# A nanobody against bleomycin resistance protein

The surface we are looking at is a helix, a neighbouring strand and their adjoining loops on a bacterial bleomycin resistance protein. Our binder, a nanobody, lies across them. Every structure and binding effect here is computed, and none is measured.

Here is the target: MTQFLCAEPQLYVQDLDRALHFYTVQLGFSAAFVYGEPPFYTQVVRGGARLNLRHEDEPVIEPTRRERESLITATIALDDADALYAEYTAAGVPFAQALREEPWGARTFLVRDPDGNLLLFAGAGRS

Here is the starting nanobody: QVQLVESGGGLVQPGRSLRLSCAASGYSIRPYPAAWYRQAPGKQRELVASILVSGKTEYADSVKGRFTISRDNGKNTVYLQMNSLKPEDTAVYYCNVNGSSYWGQGTQVTVSS

Here is the predicted structure of the unmutated complex.
Amino acid sequence: MTQFLCAEPQLYVQDLDRALHFYTVQLGFSAAFVYGEPPFYTQVVRGGARLNLRHEDEPVIEPTRRERESLITATIALDDADALYAEYTAAGVPFAQALREEPWGARTFLVRDPDGNLLLFAGAGRS
Amino acid sequence: QVQLVESGGGLVQPGRSLRLSCAASGYSIRPYPAAWYRQAPGKQRELVASILVSGKTEYADSVKGRFTISRDNGKNTVYLQMNSLKPEDTAVYYCNVNGSSYWGQGTQVTVSS
Repeated sequence: MTQFLCAEPQLYVQDLDRALHFYTVQLGFSAAFVYGEPPFYTQVVRGGARLNLRHEDEPVIEPTRRERESLITATIALDDADALYAEYTAAGVPFAQALREEPWGARTFLVRDPDGNLLLFAGAGRS
Repeated sequence: QVQLVESGGGLVQPGRSLRLSCAASGYSIRPYPAAWYRQAPGKQRELVASILVSGKTEYADSVKGRFTISRDNGKNTVYLQMNSLKPEDTAVYYCNVNGSSYWGQGTQVTVSS
């Protein structure tokens, strides 16, 4: 029986160097590989979270609509959203949404990457 | 084995300069951004300076104009030139390449009159 192992979101960026810097220096991911000369494709990982970053010359999603409708690019599940929020605040990460508690008890915040990709970080509620 | 080894710290008087080095081994730093962080006793670690693969640099407001990050891919090394040092710069300084979660023991910088 074939087993599904994971899914890996594909994010599109207009400047791979800038994106790689953001995900590694500010968000604490590491590049699993950097492909191409010049580079055009990389995978960044942190724990179980894996994101593929691919260079495109033009946005693949209309940027104004993405912001207006809060079109989430990926949700990243966390064991402790409060601890990560503190880490990211110290790193100067630009939040699209500050840490809040949702009506069902989850703790969430949104990060906007340099290309406008919206990442929803979500942890279980405190206790 | 992948290693980052920081060096060049020390005790200096205010207004003096130091140059920190971060030597990488076990892989090439060329395809990755690099950064320097610092942590003073009882405070959170803060980003001090970063350098993109393209060579573009970014700095914390508290160090702009005084510190310069650079890299030498041939020597597989990242540098932080720290000029006009102030007591507020006293901290352990850590380098990072490729967002590695490895935070070695760092190099102590102490600025005191």

Numbering runs sequentially along each chain, without an antibody scheme. The nanobody's CDR2 loop meets the helix at target D17 and H21, CDR3 follows the strand at target S30 and A31, and CDR1 spans both. We build each design on the best design so far and compare the two.

## Around the binding loops

We begin in CDR3. If G99->K goes ahead, the starting design is predicted to remain the better binder. The glycine only grazes target T24, F29 and S30, and with lysine the nanobody cannot be placed reliably. There may be too little room for a long side chain.

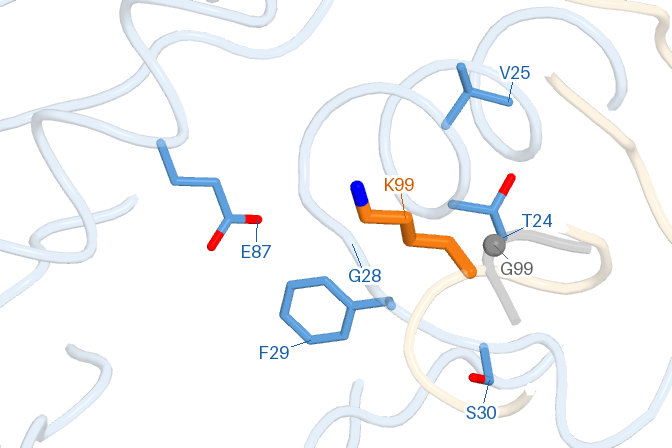
G99->K near target T24, F29 and S30, with the old side chain gray, the new one orange and target residues blue. In every panel, a dashed line is a polar contact in that particular model; the discussion ignores those that don't recur across predictions.

Swap in P33->R in CDR1 and E58->D in CDR2, and we get a weaker predicted binder. The proline rests against target L20 and H21, while the glutamate hardly reaches H21. The variant has no dependable pose. Losing the proline's compact fit is a plausible cause, but we cannot separate the mutations.

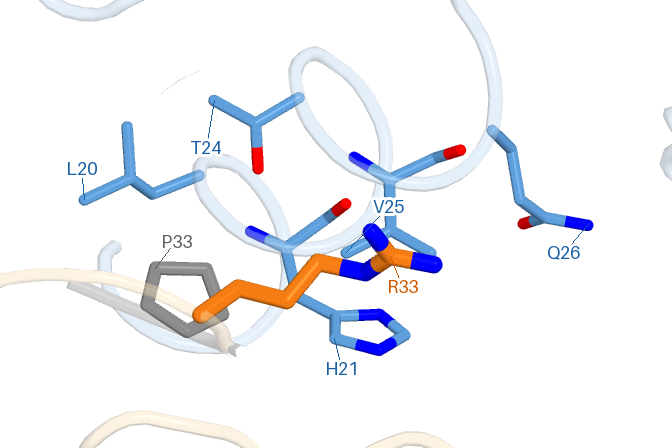
P33->R, laid onto the earlier design's pose, beside target L20, H21 and T24.

After P31->L in CDR1 and L52->D in CDR2, the nanobody is expected to bind more loosely. Originally, the proline contacts target V34, and the leucine covers target D17 and H21. The new arrangement is uncertain, though an aspartate near D17 could bring like charges together. We keep the starting design.

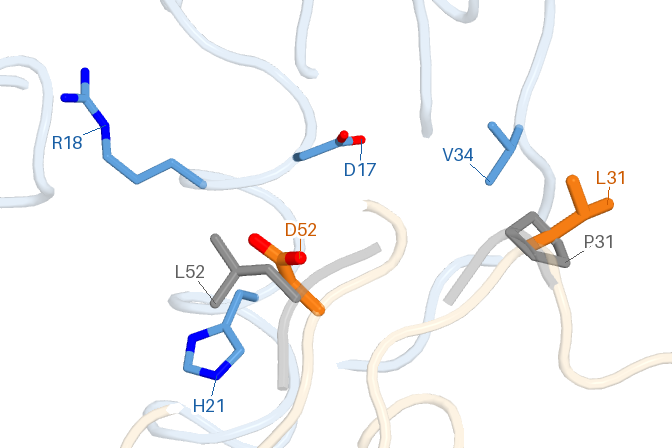
L52->D and P31->L with target D17, R18, H21 and V34.

## CDR2 and the helix

If L52->W goes ahead, the starting design is outperformed in the prediction. Tryptophan keeps the leucine's contacts with target D17 and H21, reaches R18, and hydrogen-bonds to H21. A broad ring seems to cover this part of the helix better. We carry W52 forward.

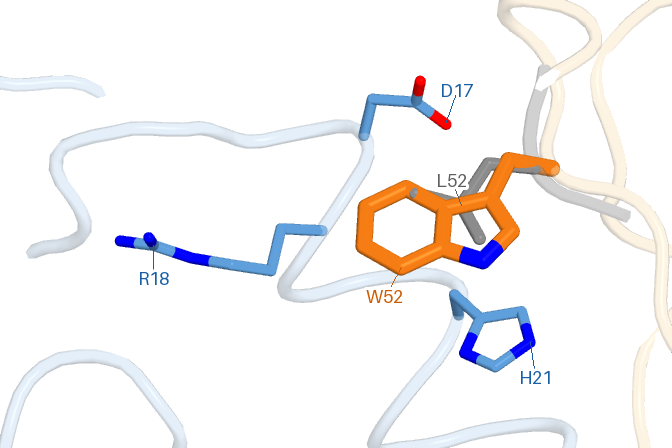
L52->W beside target D17, R18 and H21.

Add E58->A, and the nanobody ends up a stronger predicted binder. The glutamate only brushes target H21, and alanine makes no lasting contact. Binder W52 even loses its contact with target R18 and its hydrogen bond to H21, so the contacts do not explain the gain. A58 stays.

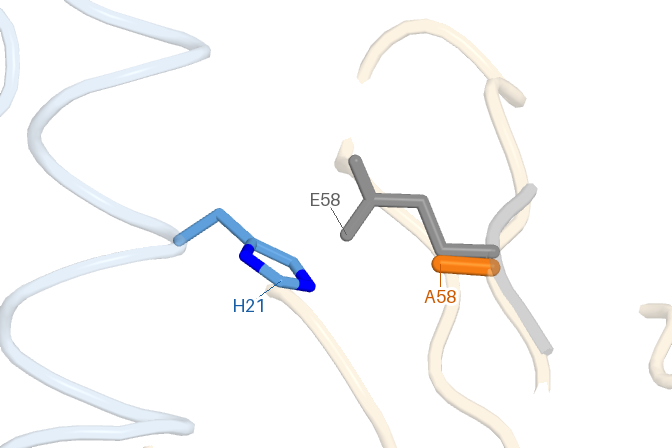
E58->A with target H21.

After S50->I, modelled binding is far looser. This CDR2 serine hydrogen-bonds to target H21 and nestles against H21 and V25. Isoleucine brings bulk and no hydroxyl, and we get no trustworthy pose.

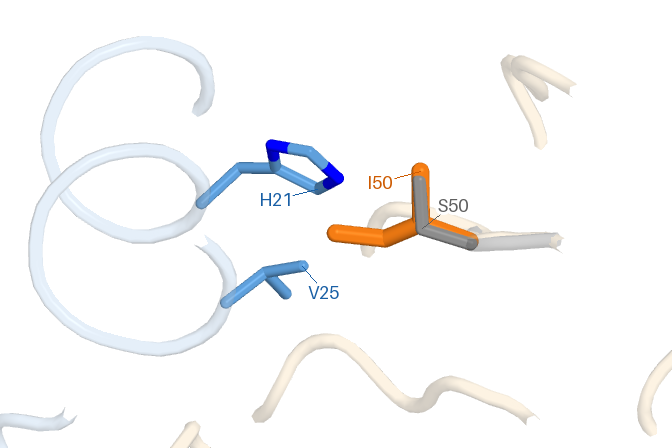
S50->I, laid onto the earlier design's pose, beside target H21 and V25.

If we make S50->T instead, the best design so far remains much the better predicted binder. Threonine retains a hydroxyl that could serve target H21, yet its placement is also unresolved. Both replacements branch close to the backbone, which suggests that the serine's small size matters.

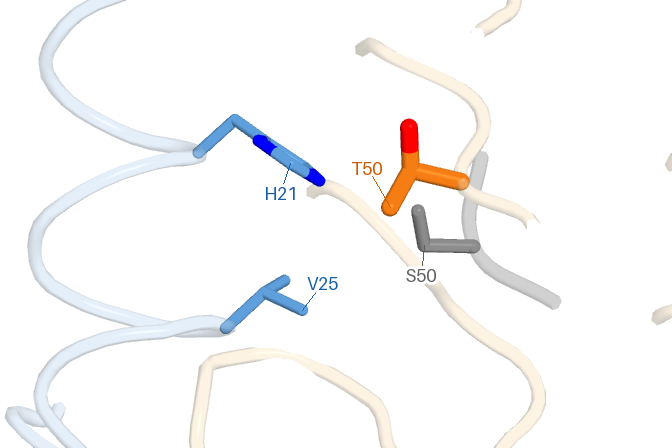
S50->T beside target H21 and V25.

## Across helix and strand

Swap in P31->V and P33->I, and the computed result is a far weaker binder. These CDR1 prolines lie against target V34 and against target L20 and H21, respectively, and no reliable complex emerges without them. Both replacements are hydrophobic, so shape or loop stiffness may be what is missing.

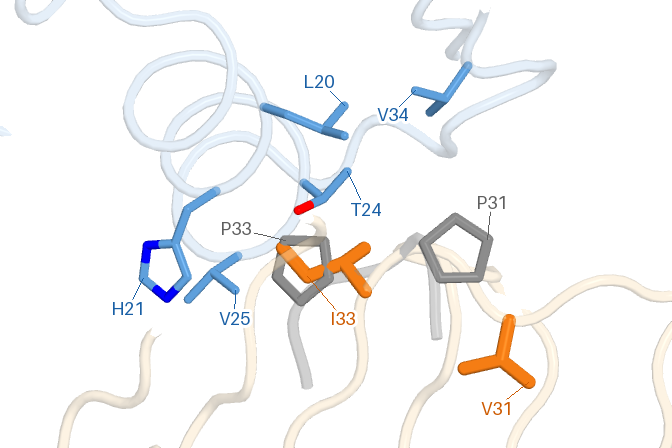
P33->I and P31->V with target L20, H21 and V34.

After S50->R in CDR2 and N98->D in CDR3, we expect much looser binding. Arginine replaces the small partner of target H21. Binder N98 lies along target S30 and A31, hydrogen-bonding to both, and aspartate lacks the amide donor suited to the A31 backbone. Either change could be responsible, and the variant's pose is too uncertain to say more.

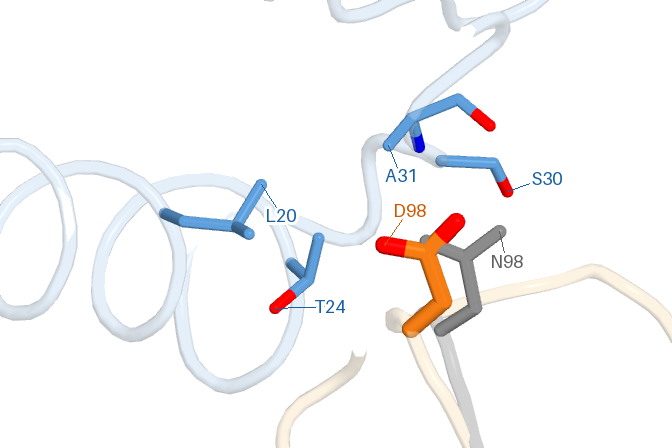
N98->D, laid onto the earlier design's pose, near target S30 and A31.

If I51->Y goes ahead in CDR2, the best design so far keeps a large predicted lead. Isoleucine scarcely meets target H21, and tyrosine finds no steady partner, but contacts shift elsewhere. Binder P33, W52 and S54 gain packing against target T24, R18 and D17, respectively. Meanwhile binder P31 leaves target V34, and binder P33 and S50 lose packing against H21. Position 51 may therefore help hold its neighbours in place.

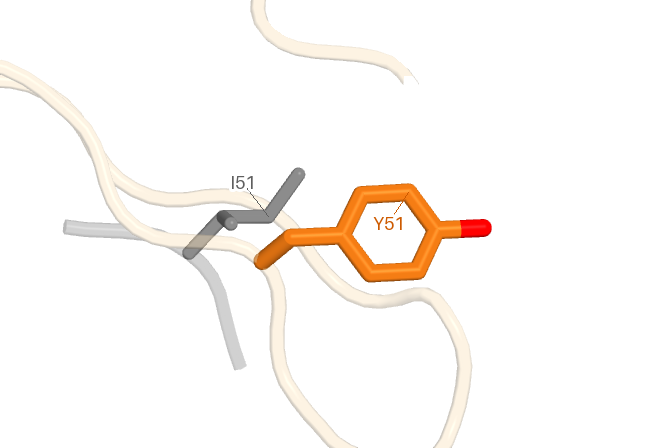
I51->Y, with no target residue close enough to be drawn.

Bring in W52->Y in CDR2 and S100->A in CDR3, and we have a stronger predicted binder. Tyrosine covers target D17 and H21 and regains the contact with R18. Alanine gives up the serine's hydrogen bonds to target G28 and S30 and merely skims that region. The tyrosine's fit may outweigh that loss, though neither mutation is tested alone. Both go forward.

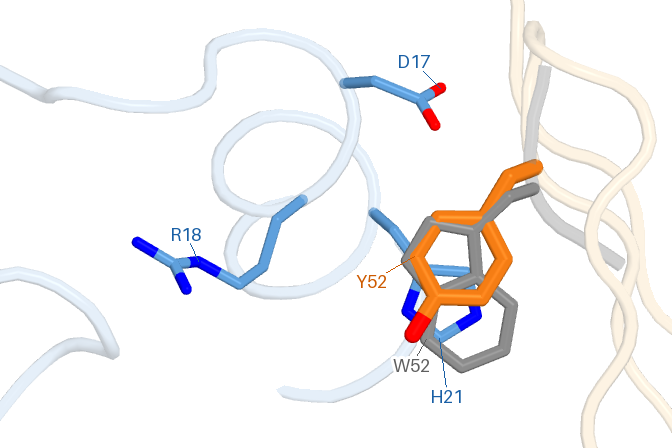
W52->Y beside target D17, R18 and H21.

After P31->L and Y52->R, the nanobody is predicted to bind far more loosely. Leucine only brushes target L20 and V34, where proline sat against V34. Arginine reaches the same target residues as tyrosine: D17, R18 and H21. It may fit less well than a ring, or be repelled by R18, but the contacts alone do not explain so large a drop.

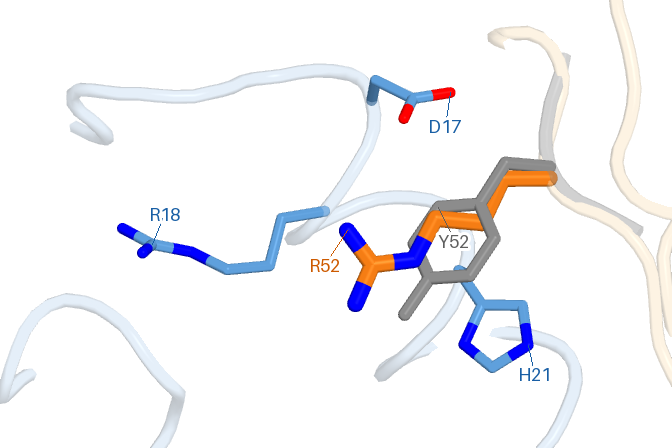
Y52->R beside target D17, R18 and H21.

## The strand and its flanking loops

If G99->Y and A100->H go into CDR3, the best design so far is expected to remain the better binder by a wide margin. Unlike glycine, tyrosine presses against target T24 and G28, and its backbone hydrogen-bonds to S30. Histidine has no steady contact, where alanine had faint ones. Binder S101 loses its hydrogen bonds to target S30, and binder S50 its contact with target V25. The added bulk may displace its neighbours.

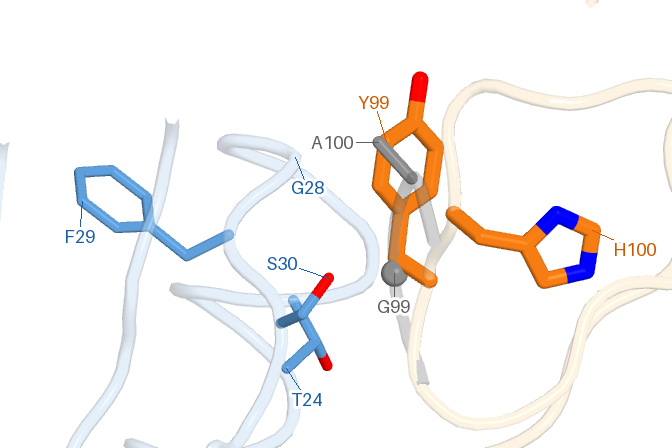
G99->Y and A100->H with target T24, G28, F29 and S30.

Swap in P31->L and Y32->V in CDR1, and the modelled binder ends up stronger. Leucine takes over the proline's contact with target V34, while valine has little of the tyrosine's contact with target A31. Framework Y37 also loses its hydrogen bond to the backbone of target V25. These contacts leave the gain unexplained, but leucine at 31 is evidently acceptable in this company. We keep both mutations.

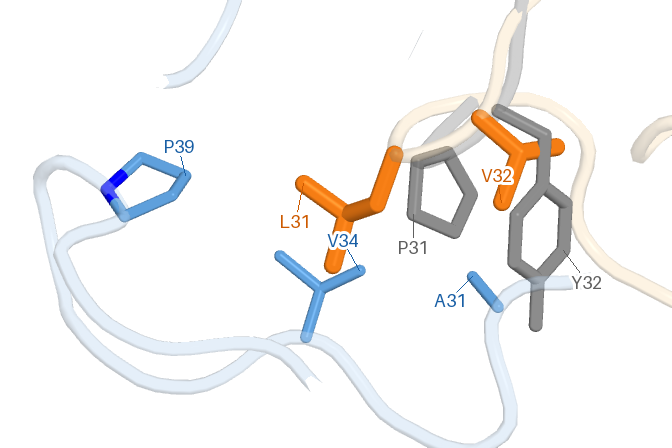
P31->L and Y32->V with target A31, V34 and P39.

After L31->R in CDR1, with A100->H and S101->Q in CDR3, predicted binding is tighter. Arginine keeps the leucine's contact with target V34, hydrogen-bonds to the backbone of V34 and G36, and forms a salt bridge with E37. Binder R30 now pairs with E37 too.

In CDR3, histidine trades the alanine's backbone hydrogen bond to target S30, present in the best design so far, for contact with target G28. Glutamine keeps the serine's backbone bond to S30 and replaces its side-chain bond with packing. Charge pairing is an attractive explanation, though the three mutations share the result. All are carried forward.

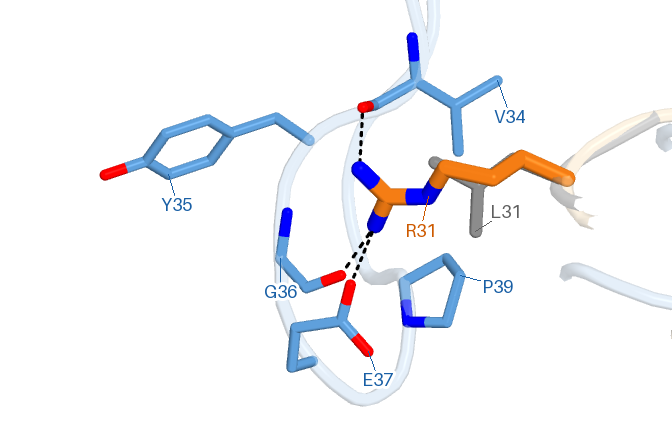
L31->R beside target V34, G36 and E37.

If G99->Q goes ahead, the best design so far stays far ahead in predicted binding. Glycine again lies lightly against target T24, F29 and S30, and glutamine yields no credible pose. As with lysine and tyrosine, we can infer that space is tight or that the loop needs glycine's flexibility.

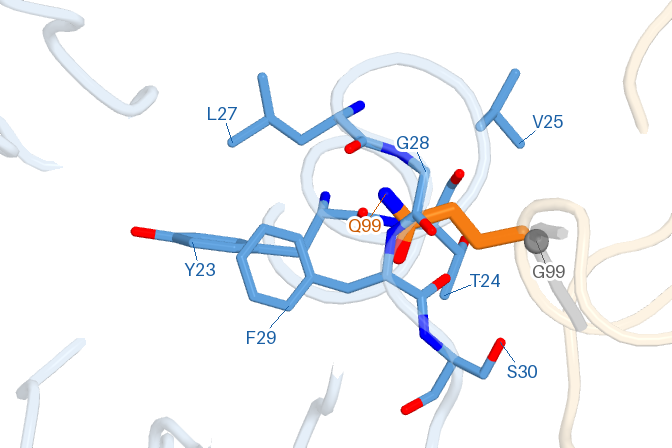
G99->Q, laid onto the earlier design's pose, near target T24, F29 and S30.

## The whole interface

The best design overall carries P31->R, Y32->V, L52->Y, E58->A, S100->H and S101->Q, and is predicted to bind far better than the start.

Here is its sequence: QVQLVESGGGLVQPGRSLRLSCAASGYSIRRVPAAWYRQAPGKQRELVASIYVSGKTAYADSVKGRFTISRDNGKNTVYLQMNSLKPEDTAVYYCNVNGHQYWGQGTQVTVSS

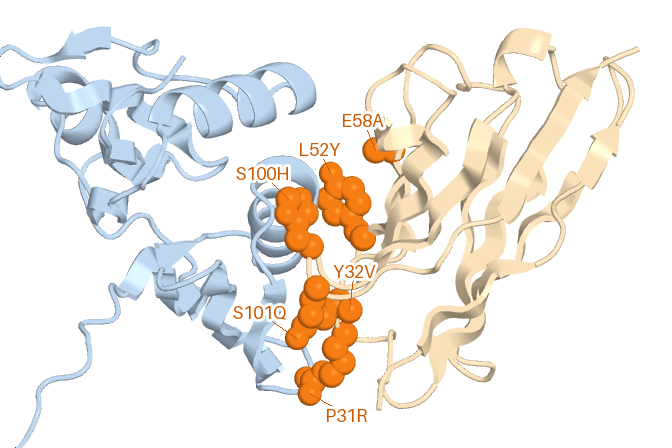
The final complex, with the target pale blue, the binder pale orange and side chains that differ from the start as orange spheres.

So what does this target want? On the helix, the predictions favor an aromatic ring at binder position 52, over target D17, R18 and H21, with a small serine at 50 and proline retained at 33. Binder V53 and S54 hydrogen-bond to target D17, and framework L47 covers target V25. At binder position 58, alanine is preferred to glutamate.

Along the strand, the favored design keeps binder N98 and the backbone of position 101 bonded to target S30, and offers arginines at binder positions 30 and 31 to the acidic target E37. Binder V32, H100 and Q101 succeed in combinations, so their individual worth is unknown.

The predictions argue against enlarging binder G99 or S50 and against tyrosine at 51. Less firmly, since those mutations came in pairs, they also disfavor either charge at 52 and replacing binder P33 or N98.